The target is a glutaredoxin domain-containing protein from saccharomyceta.

Target sequence: MRVRILAVFSKSTCPYCRAAKSLLREKGASFHVVELDQVANVIDDGPEIQAALAELTGQRTVPNIFINKKHIGGNSDLQAKKKELPDLLKEAGAV

Starting minibinder: MSEREEERLKEEIIELLFEFVIYYSAFQNNPGKPHSEDVRRRLRKLLRLLRELIKKLRRYRRKRS

Modelled complex:
């Protein structure tokens, strides 16, 4: 895989989701966003994806963040890793 | 079902979830393009598979308790 994936499962109206995306943008990261409140425009399964994340990770809440396919957690978890983010993002191929 | 089998199932779910993320992002990033029915069908298929694997994971955990 040439690009390792950074994904943020998000809701468009969520302040903590905006904070997480802002930090990632500040670090120059390329990341994928799935807006769970907008998936209905395509396939109407946002709540089911959220329930699947909860079963898989133990976390239902958004933002729900993965770097290099590893579960990071929510916004507070991402902010706590602020100093490590440049290295994590480089290893994930997101910068 | 063993702990190794559960862990392999979790890995399979993560791979499937990220295939969905890639397809969904490409779909969302090109909103002005005509959507092919193949893309919509693929997204629906990925969600069906995800749903089935999550049900299987839940069953594994019940049997292991």
């Amino acid at each position: 895989m040439r690009v390792r994936i950074l994904a943020v499962f998000s809701k468009s109206t969520c302040p903590y989701c905006r904070a997480a995306k802002s930090l990632l943008r500040e670090k120059g990261a390329s990341f994928h966003v799935v807006e769970l409140d907008q998936v209905a425009n395509v396939i109407d399964d946002g709540p089911e994806i959220q329930a699947a994340l909860a079963e898989l990770t133990g976390q239902r809440t958004v933002p729900n963040i993965f770097i290099n396919k590893k579960h990071i957690g929510g916004n507070s978890d991402l902010q706590a890793k602020k100093k490590e983010l440049p290295d994590l993002l480089k290893e994930a191929g997101a910068v | 079902m063993s702990e190794r089998e559960e862990e392999r199932l979790k890995e399979e779910i993560i791979e499937l979830l990220f295939e969905f993320v890639i397809y969904y992002s490409a779909f969302q990033n090109n909103p002005g393009k005509p959507h092919s029915e193949d893309v919509r069908r693929r997204l629906r298929k990925l969600l069906r598979l995800l749903r089935e694997l999550i049900k299987k994971l839940r069953r594994y955990r019940r049997k292991r308790s």

Nothing here is measured in a lab; the structures and outcomes alike are computed predictions.

## Mutant 1

Do the binder edits Glu15 to Asp, Phe18 to Met, Arg40 to Gln and Ile54 to Val improve on the starting design, our first baseline?

Prediction: Yes, and this mutant becomes the baseline. On the binder's first helix, Asp15 keeps the salt bridge to target Lys69, while Met18 leaves that lysine but still covers the hydrophobic Ile5, Ala7 and Phe66. On the second, Gln40 gives up a hydrogen bond to the target's Val42 backbone, and Val54 stays against Ala52 and Glu55. Flexible methionine may fit its patch better than a rigid ring, but no edit is isolated.

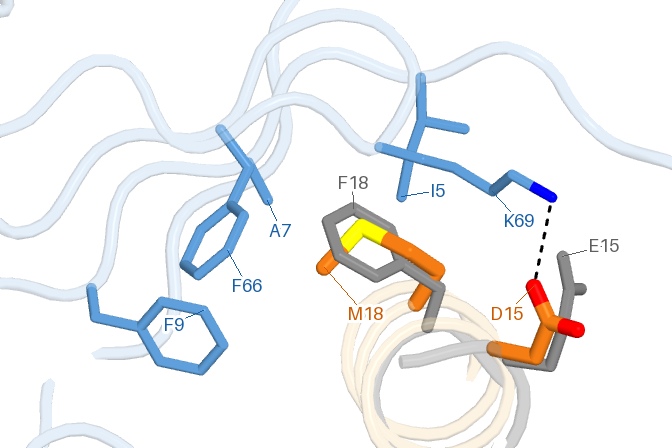
Phe18 to Met and Glu15 to Asp, old side chains gray and new ones orange, with target Ile5, Ala7, Phe66 and Lys69 in blue. Each close-up shows one of several predicted models, with close polar atoms joined by dashes; some don't hold up in repeat predictions, and the text doesn't count them.

## Mutant 2

How does a binder with Arg51 to Lys and Arg64 to Asn compare with the baseline in affinity?

Prediction: It matches closely, and the baseline stays. Lys51 keeps the positive charge and the salt bridge to target Glu48, though arginine's second bridge, to Asp45, is gone. Binder position 64 has no lasting contact either way.

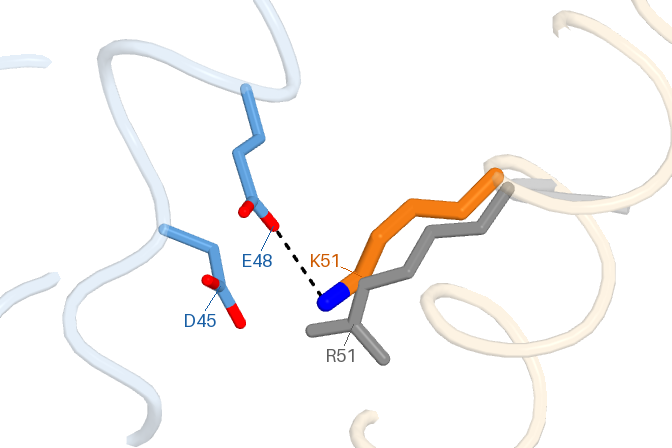
Arg51 to Lys, with target Asp45 and Glu48.

## Mutant 3

Does the binder hold the target more tightly with Gln28 to Ile and Leu43 to Ile?

Prediction: Seemingly not; its grip stays similar, and neither edit is kept. Binder position 28 only grazes the target before and after. The new isoleucine at 43 rests more fully on target Val42 and Ile43, without a detectable benefit.

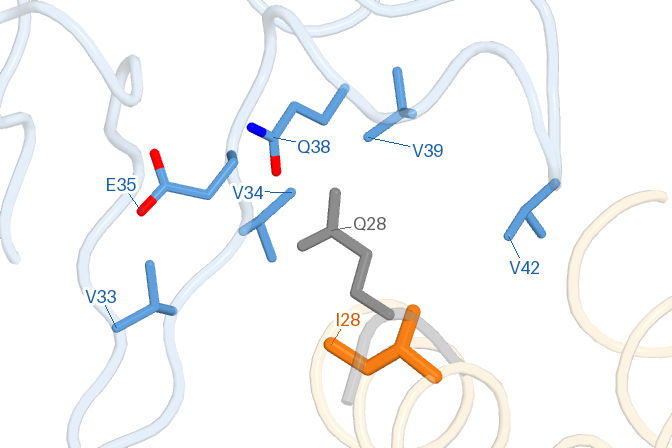
Gln28 to Ile, with target Val33, Glu35, Gln38 and Val42.

## Mutant 4

Is the mutant with Leu17 to Arg, Phe20 to Met, Phe27 to Leu and Leu47 to Ala the better binder?

Prediction: No, it is far worse and is dropped. No reliable bound arrangement emerges, so the new contacts are unknown. In the baseline, binder Leu17 lies near target Phe9, Leu53 and Leu56, and Phe20 covers Val34, Ile43 and Ile49. Putting a charge into this oily region while removing a ring is plausibly costly.

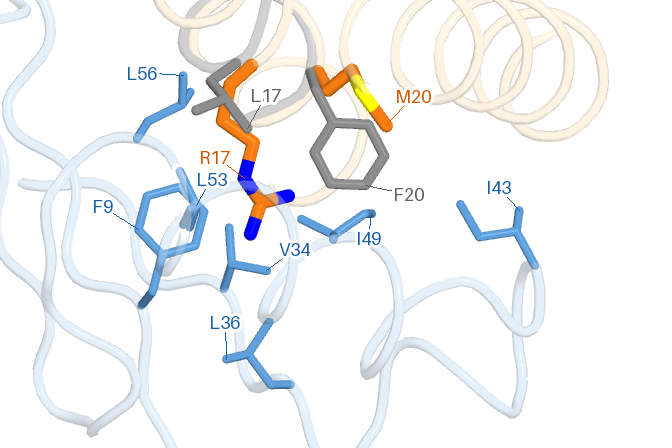
Leu17 to Arg and Phe20 to Met, with target Phe9, Ile43, Ile49, Leu53 and Leu56.

## Mutant 5

How do Ile14 to Leu and Leu47 to Ala affect the binder's affinity?

Prediction: The mutant outperforms the baseline and replaces it. Leu14 keeps target Leu56 and Lys69 and also reaches Phe66. Ala47 withdraws from target Ile43 and Ile49, touching only Asp45. Elsewhere, binder Met18 gains target Phe9, Leu17 gains Ala52 and Glu11 pairs with Lys69, although Arg51 loses its bridge to Asp45. The first helix may be seating better. Alanine at 47 is evidently acceptable, which points to the other edits in mutant 4.

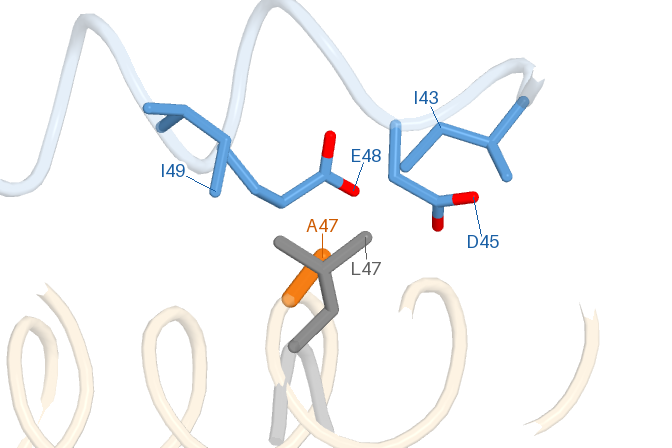
Leu47 to Ala, with target Ile43, Asp45, Glu48 and Ile49.

## Mutant 6

Do Val21 to Ile, Tyr24 to Ile and Ala47 to Phe tighten the binder's hold?

Prediction: Seemingly not; its grip loosens, and the edits are discarded. Ile21 stays on the target's strands, exchanging Ile5 for Val33. Ile24 loses tyrosine's contact with target Val39 and its hydrogen bond to the Gln38 backbone. Phe47 lies against the acidic target Asp45 and Glu48. The shorter, nonpolar side chain at 24 is one reasonable suspect.

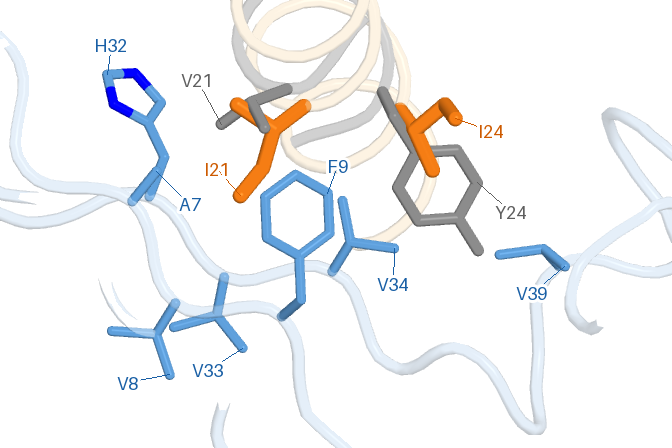
Val21 to Ile and Tyr24 to Ile, with target Ala7, Phe9, His32, Val34 and Val39.

## Mutant 7

Is binding better with Leu17 to Tyr, Ser25 to Trp, Arg51 to Lys and Leu57 to Tyr?

Prediction: No, it is much worse, so the baseline stands. Tyr17 adds target Ile49 and Leu56 to leucine's Ala52 and Leu53, but brings bulk and a hydroxyl into a hydrophobic site. Trp25 loses serine's hydrogen bond to target His32, Lys51 moves the salt bridge from Glu48 to Asp45, and Tyr57 shifts from Glu55 to Leu56. Since Lys51 is tolerated in mutant 2, crowding by the rings seems likelier to blame.

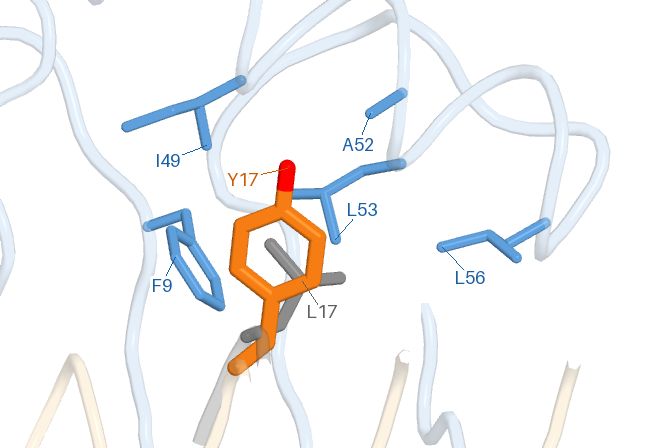
Leu17 to Tyr, with target Ile49, Ala52, Leu53 and Leu56.

## Mutant 8

Where does a binder with Glu11 to Asp, Tyr24 to Val, Phe27 to Leu and Arg51 to Ile stand in affinity?

Prediction: It falls short of the baseline and is set aside. Asp11 still pairs with target Lys69, and Leu27 still touches Val42. Val24, however, retains only target Val34, losing Val39, Val42 and the Gln38 hydrogen bond. Ile51 sits by target Asp45 and Glu48 with no charge to offer them. Either loss could explain the decline.

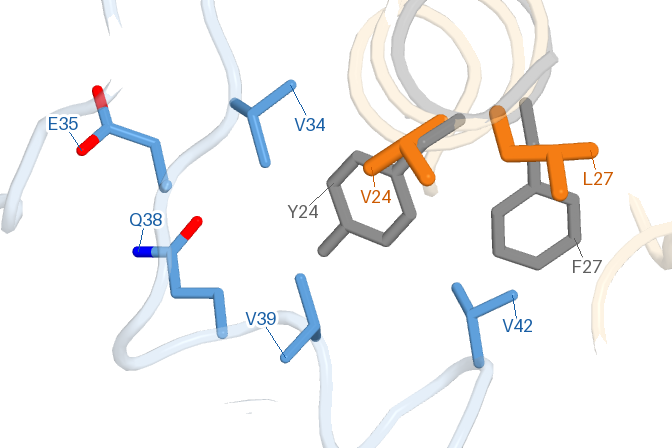
Tyr24 to Val and Phe27 to Leu, with target Val34, Gln38, Val39 and Val42.

## Mutant 9

Does the binder grip more firmly with Glu11 to Asp and Ile22 to Val?

Prediction: Apparently not; the hold is much the same, and the baseline remains. Both edits shorten a side chain while preserving its chemistry. Asp11 keeps the bridge to target Lys69 and Val22 still meets Ile5, although binder Val21 slips off that residue.

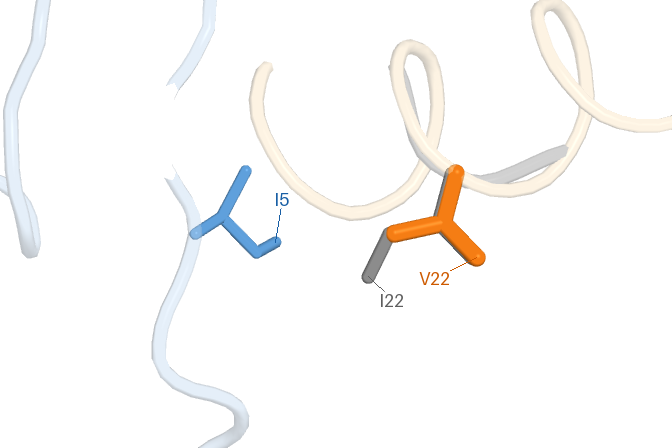
Ile22 to Val, with target Ile5.

## Mutant 10

Do Ile22 to Val, Ala47 to Asp, Leu57 to Ile and Arg58 to Phe make a better binder?

Prediction: No, a far worse one, which is not kept. Asp47 places a negative charge beside target Asp45, and Phe58 gives up arginine's salt bridge to Glu55. Val22 and Ile57 keep their respective partners, target Ile5 and Glu55. Repulsion and a lost charge pair along this acidic face are the likely causes.

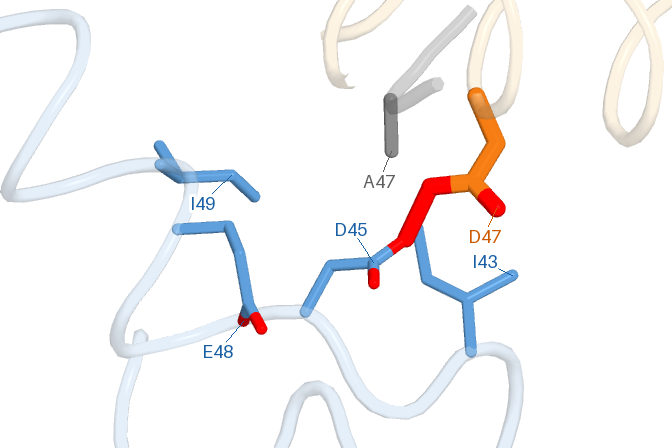
Ala47 to Asp, with target Asp45 and Glu48.

## Mutant 11

How does affinity respond to Ile13 to Leu, Tyr24 to Arg, Ala47 to Tyr and Arg48 to Thr in the binder?

Prediction: It stays close to the baseline, which is retained. Arg24 keeps target Val34, hydrogen bonds to the Glu35 and Gln38 backbones, and forms a salt bridge with Asp45, replacing the one that Thr48 gives up. Leu13 loosens against target Leu56, while Tyr47 spreads over Ile43, Asp45 and Glu48. Gains and losses may cancel. Position 24 appears to accept another long hydrogen bond donor, and 47 need not be small.

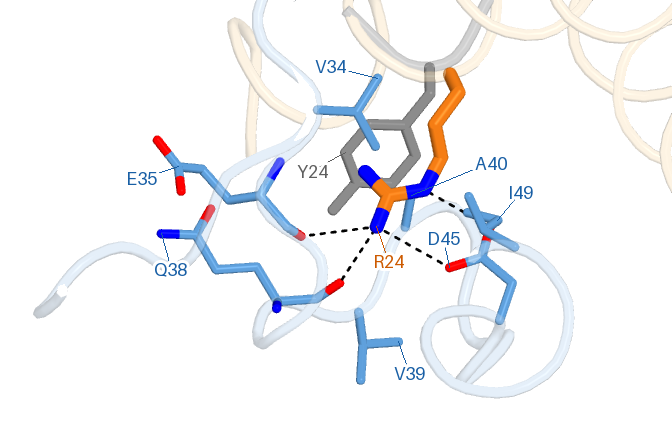
Tyr24 to Arg, with target Val34, Glu35, Gln38 and Asp45.

## Mutant 12

Is the binder's hold stronger with Leu14 to Phe, Met18 to Phe and Arg44 to Lys?

Prediction: Seemingly not; it weakens sharply, and the mutant is dropped. Phe14 keeps leucine's partners and Lys44 stays on target Ile43, but Phe18 loses Phe9, and binder Glu11 parts from Lys69. These modest changes do not fully explain the drop. Two rings one helical turn apart may crowd each other around target Phe66.

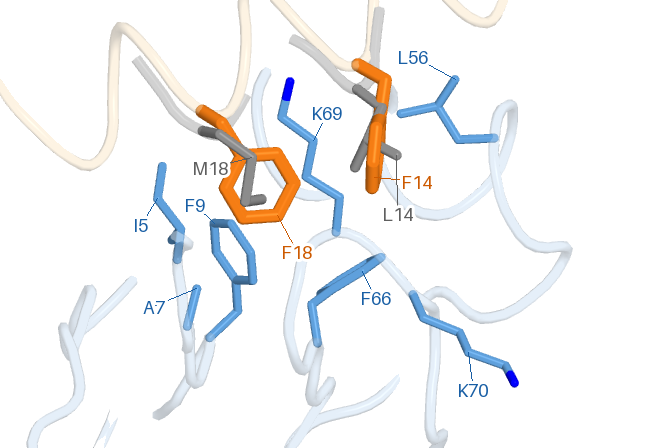
Met18 to Phe and Leu14 to Phe, with target Phe9, Leu56, Phe66 and Lys69.

## Mutant 13

Is the mutant with Lys10 to Ala, Leu43 to Arg and Arg44 to Gln the better binder?

Prediction: No, it is considerably worse and goes no further. Ala10 no longer reaches target Leu56. Binder Arg43 and Gln44 both leave target Ile43, the arginine turning to hydrogen bond with the Asn41 and Val42 backbones. The whole binder shifts, suggesting that the lost packing helps hold it in place.

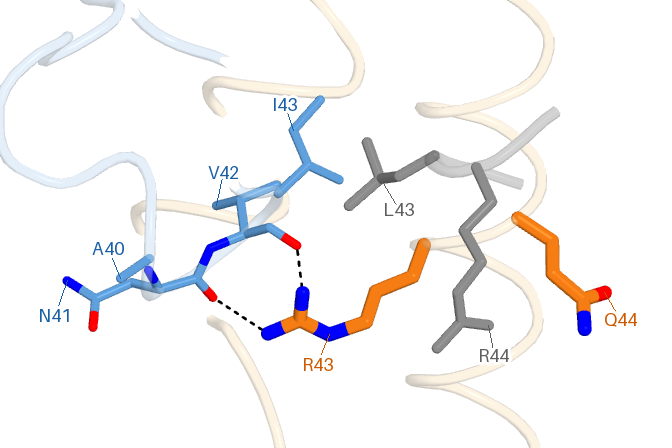
Leu43 to Arg and Arg44 to Gln, with target Asn41, Val42 and Ile43 and the old binder laid onto the new pose.

## Mutant 14

How does a binder with Asp15 to Pro, Leu17 to Phe and Ala47 to Thr compare in affinity?

Prediction: It falls far short, leaving the baseline unchanged. Pro15 removes a salt bridge to target Lys69 and, lacking a backbone NH, may distort the first helix. Binder Glu11 loses its bridge too. Phe17 spreads onto target Phe9, Ile49 and Leu56, while Thr47 only brushes Asp45 and Glu48. As in mutant 7, a ring at 17 touches more of the target without rescuing the design.

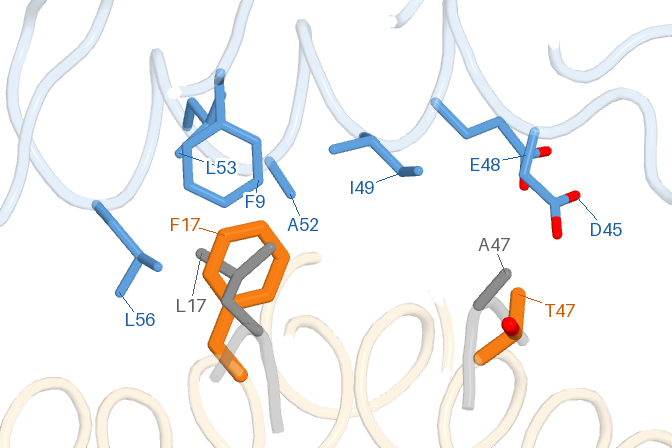
Leu17 to Phe and Ala47 to Thr, with target Phe9, Asp45, Glu48, Ile49 and Leu56.

## Mutant 15

Does the binder hold on more tightly with Lys10 to Glu, Phe27 to Tyr and Gly32 to Asp?

Prediction: Seemingly yes, and all three edits enter the baseline. The contacts do not explain the gain. Glu10 rests on target Leu56 as lysine does, Tyr27 keeps Val42, and binder position 32, in the loop between the helices, stays clear of the target.

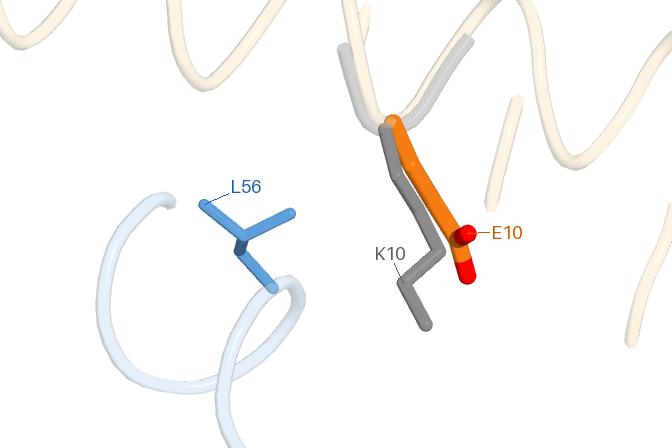
Lys10 to Glu, with target Leu56.

## Mutant 16

Do Ile22 to Lys, Asn30 to Thr and Arg64 to Asn give a better binder?

Prediction: No, a comparable one, so the baseline holds. Lys22 only skims target Ile5, which binder Val21 also loses. Binder positions 30 and 64 make no stable contact before or after. Together with mutant 9, this suggests that packing at 22 is dispensable.

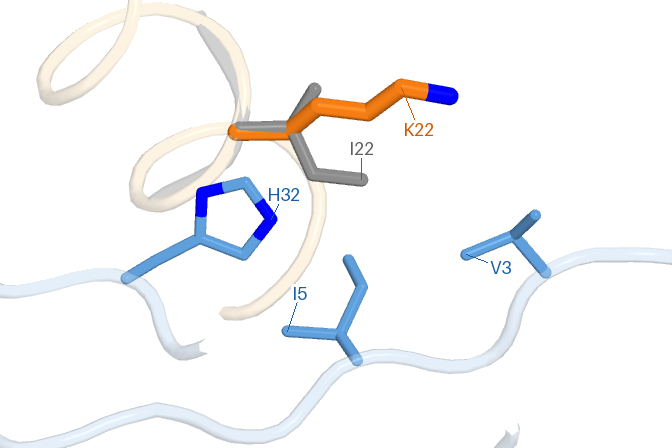
Ile22 to Lys, with target Val3, Ile5 and His32.

## Mutant 17

What do Gln28 to Met and Arg51 to Lys do to the binder's affinity?

Prediction: It closely matches the baseline, and neither edit is adopted. Met28 remains at the fringe, near target Gln38 and Val42. Lys51 reproduces arginine's packing and salt bridge with target Glu48, so either positive residue appears to serve.

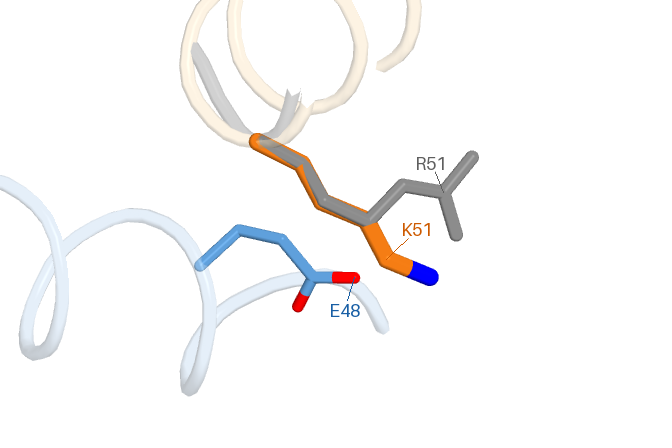
Arg51 to Lys, with target Glu48.

## Mutant 18

Do Phe20 to Met and Leu57 to Tyr strengthen the binder's grip?

Prediction: Seemingly not; it loosens greatly, and both edits are discarded. Phenylalanine spans target Ile43 and Ile49, whereas Met20 reaches only Ile49. Tyr57 stays on target Glu55, but binder Ile13 loses Leu56 and Leu17 loses Leu53. The broad ring at 20 may help seat the first helix, though Tyr57 also appears in the much weaker mutant 7 and could share the blame.

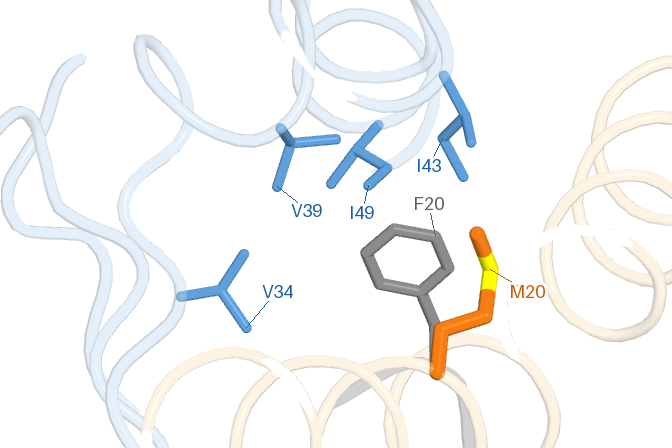
Phe20 to Met, with target Ile43 and Ile49.

## Mutant 19

Is binding improved by Leu14 to Arg, Arg58 to Lys and Arg61 to Tyr?

Prediction: No, it is worse, and the baseline stays. Arg14 loses target Phe66 and brings a positive charge near Lys69. Lys58 and Tyr61 still touch target Glu55, but both salt bridges disappear, along with the hydrogen bond from binder 61 to its backbone. Either site could account for the loss.

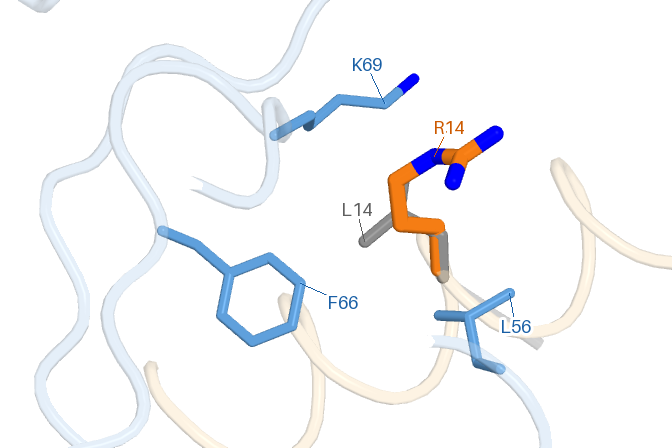
Leu14 to Arg, with target Leu56, Phe66 and Lys69.

## What this target wants

The best design is mutant 15, predicted to bind far better than the start. It carries Glu15 to Asp, Phe18 to Met, Arg40 to Gln and Ile54 to Val from mutant 1, Ile14 to Leu and Leu47 to Ala from mutant 5, and its own Lys10 to Glu, Phe27 to Tyr and Gly32 to Asp.

Final sequence: MSEREEERLEEEILDLLMEFVIYYSAYQNNPDKPHSEDVQRRLRKLARLLRELVKKLRRYRRKRS

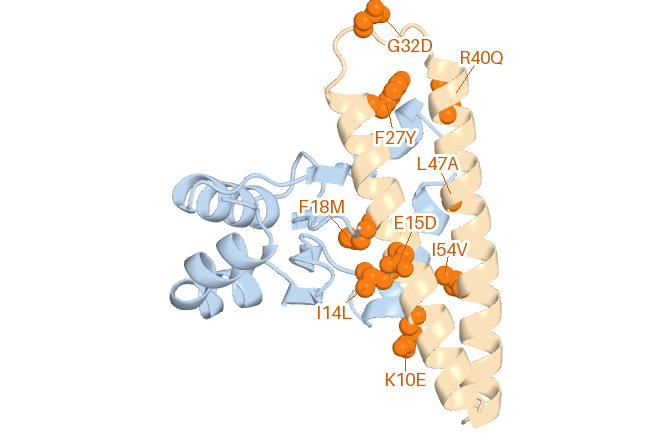
The final complex, with the target pale blue, the binder pale orange and side chains that differ from the start as orange spheres.

Because the edits come in groups, preferences at single positions are inferences. On the binder's first helix, the predictions favor medium-sized hydrophobic residues: Leu14 against target Leu56 and Phe66, Leu17 against Ala52 and Leu53, and Met18 and Val21 over the strands around Ala7 and Phe9. They also favor a ring at binder 20, spanning target Ile43 and Ile49, and a long hydrogen bond donor such as Tyr or Arg at 24.

Around this core, they favor an acid at binder 15 for target Lys69, a hydrophobic residue at 43 for Ile43, Arg or Lys at 51 for Glu48, and arginines at 58 and 61 for Glu55. Binder positions 22, 28, 30 and 64 look permissive.

The predictions argue against rings or arginine at binder 14 and 17, proline at 15, short branched residues at 24, an acid at 47 beside target Asp45, and replacing Leu57. They favor fit and complementary charge over simply touching more of the target.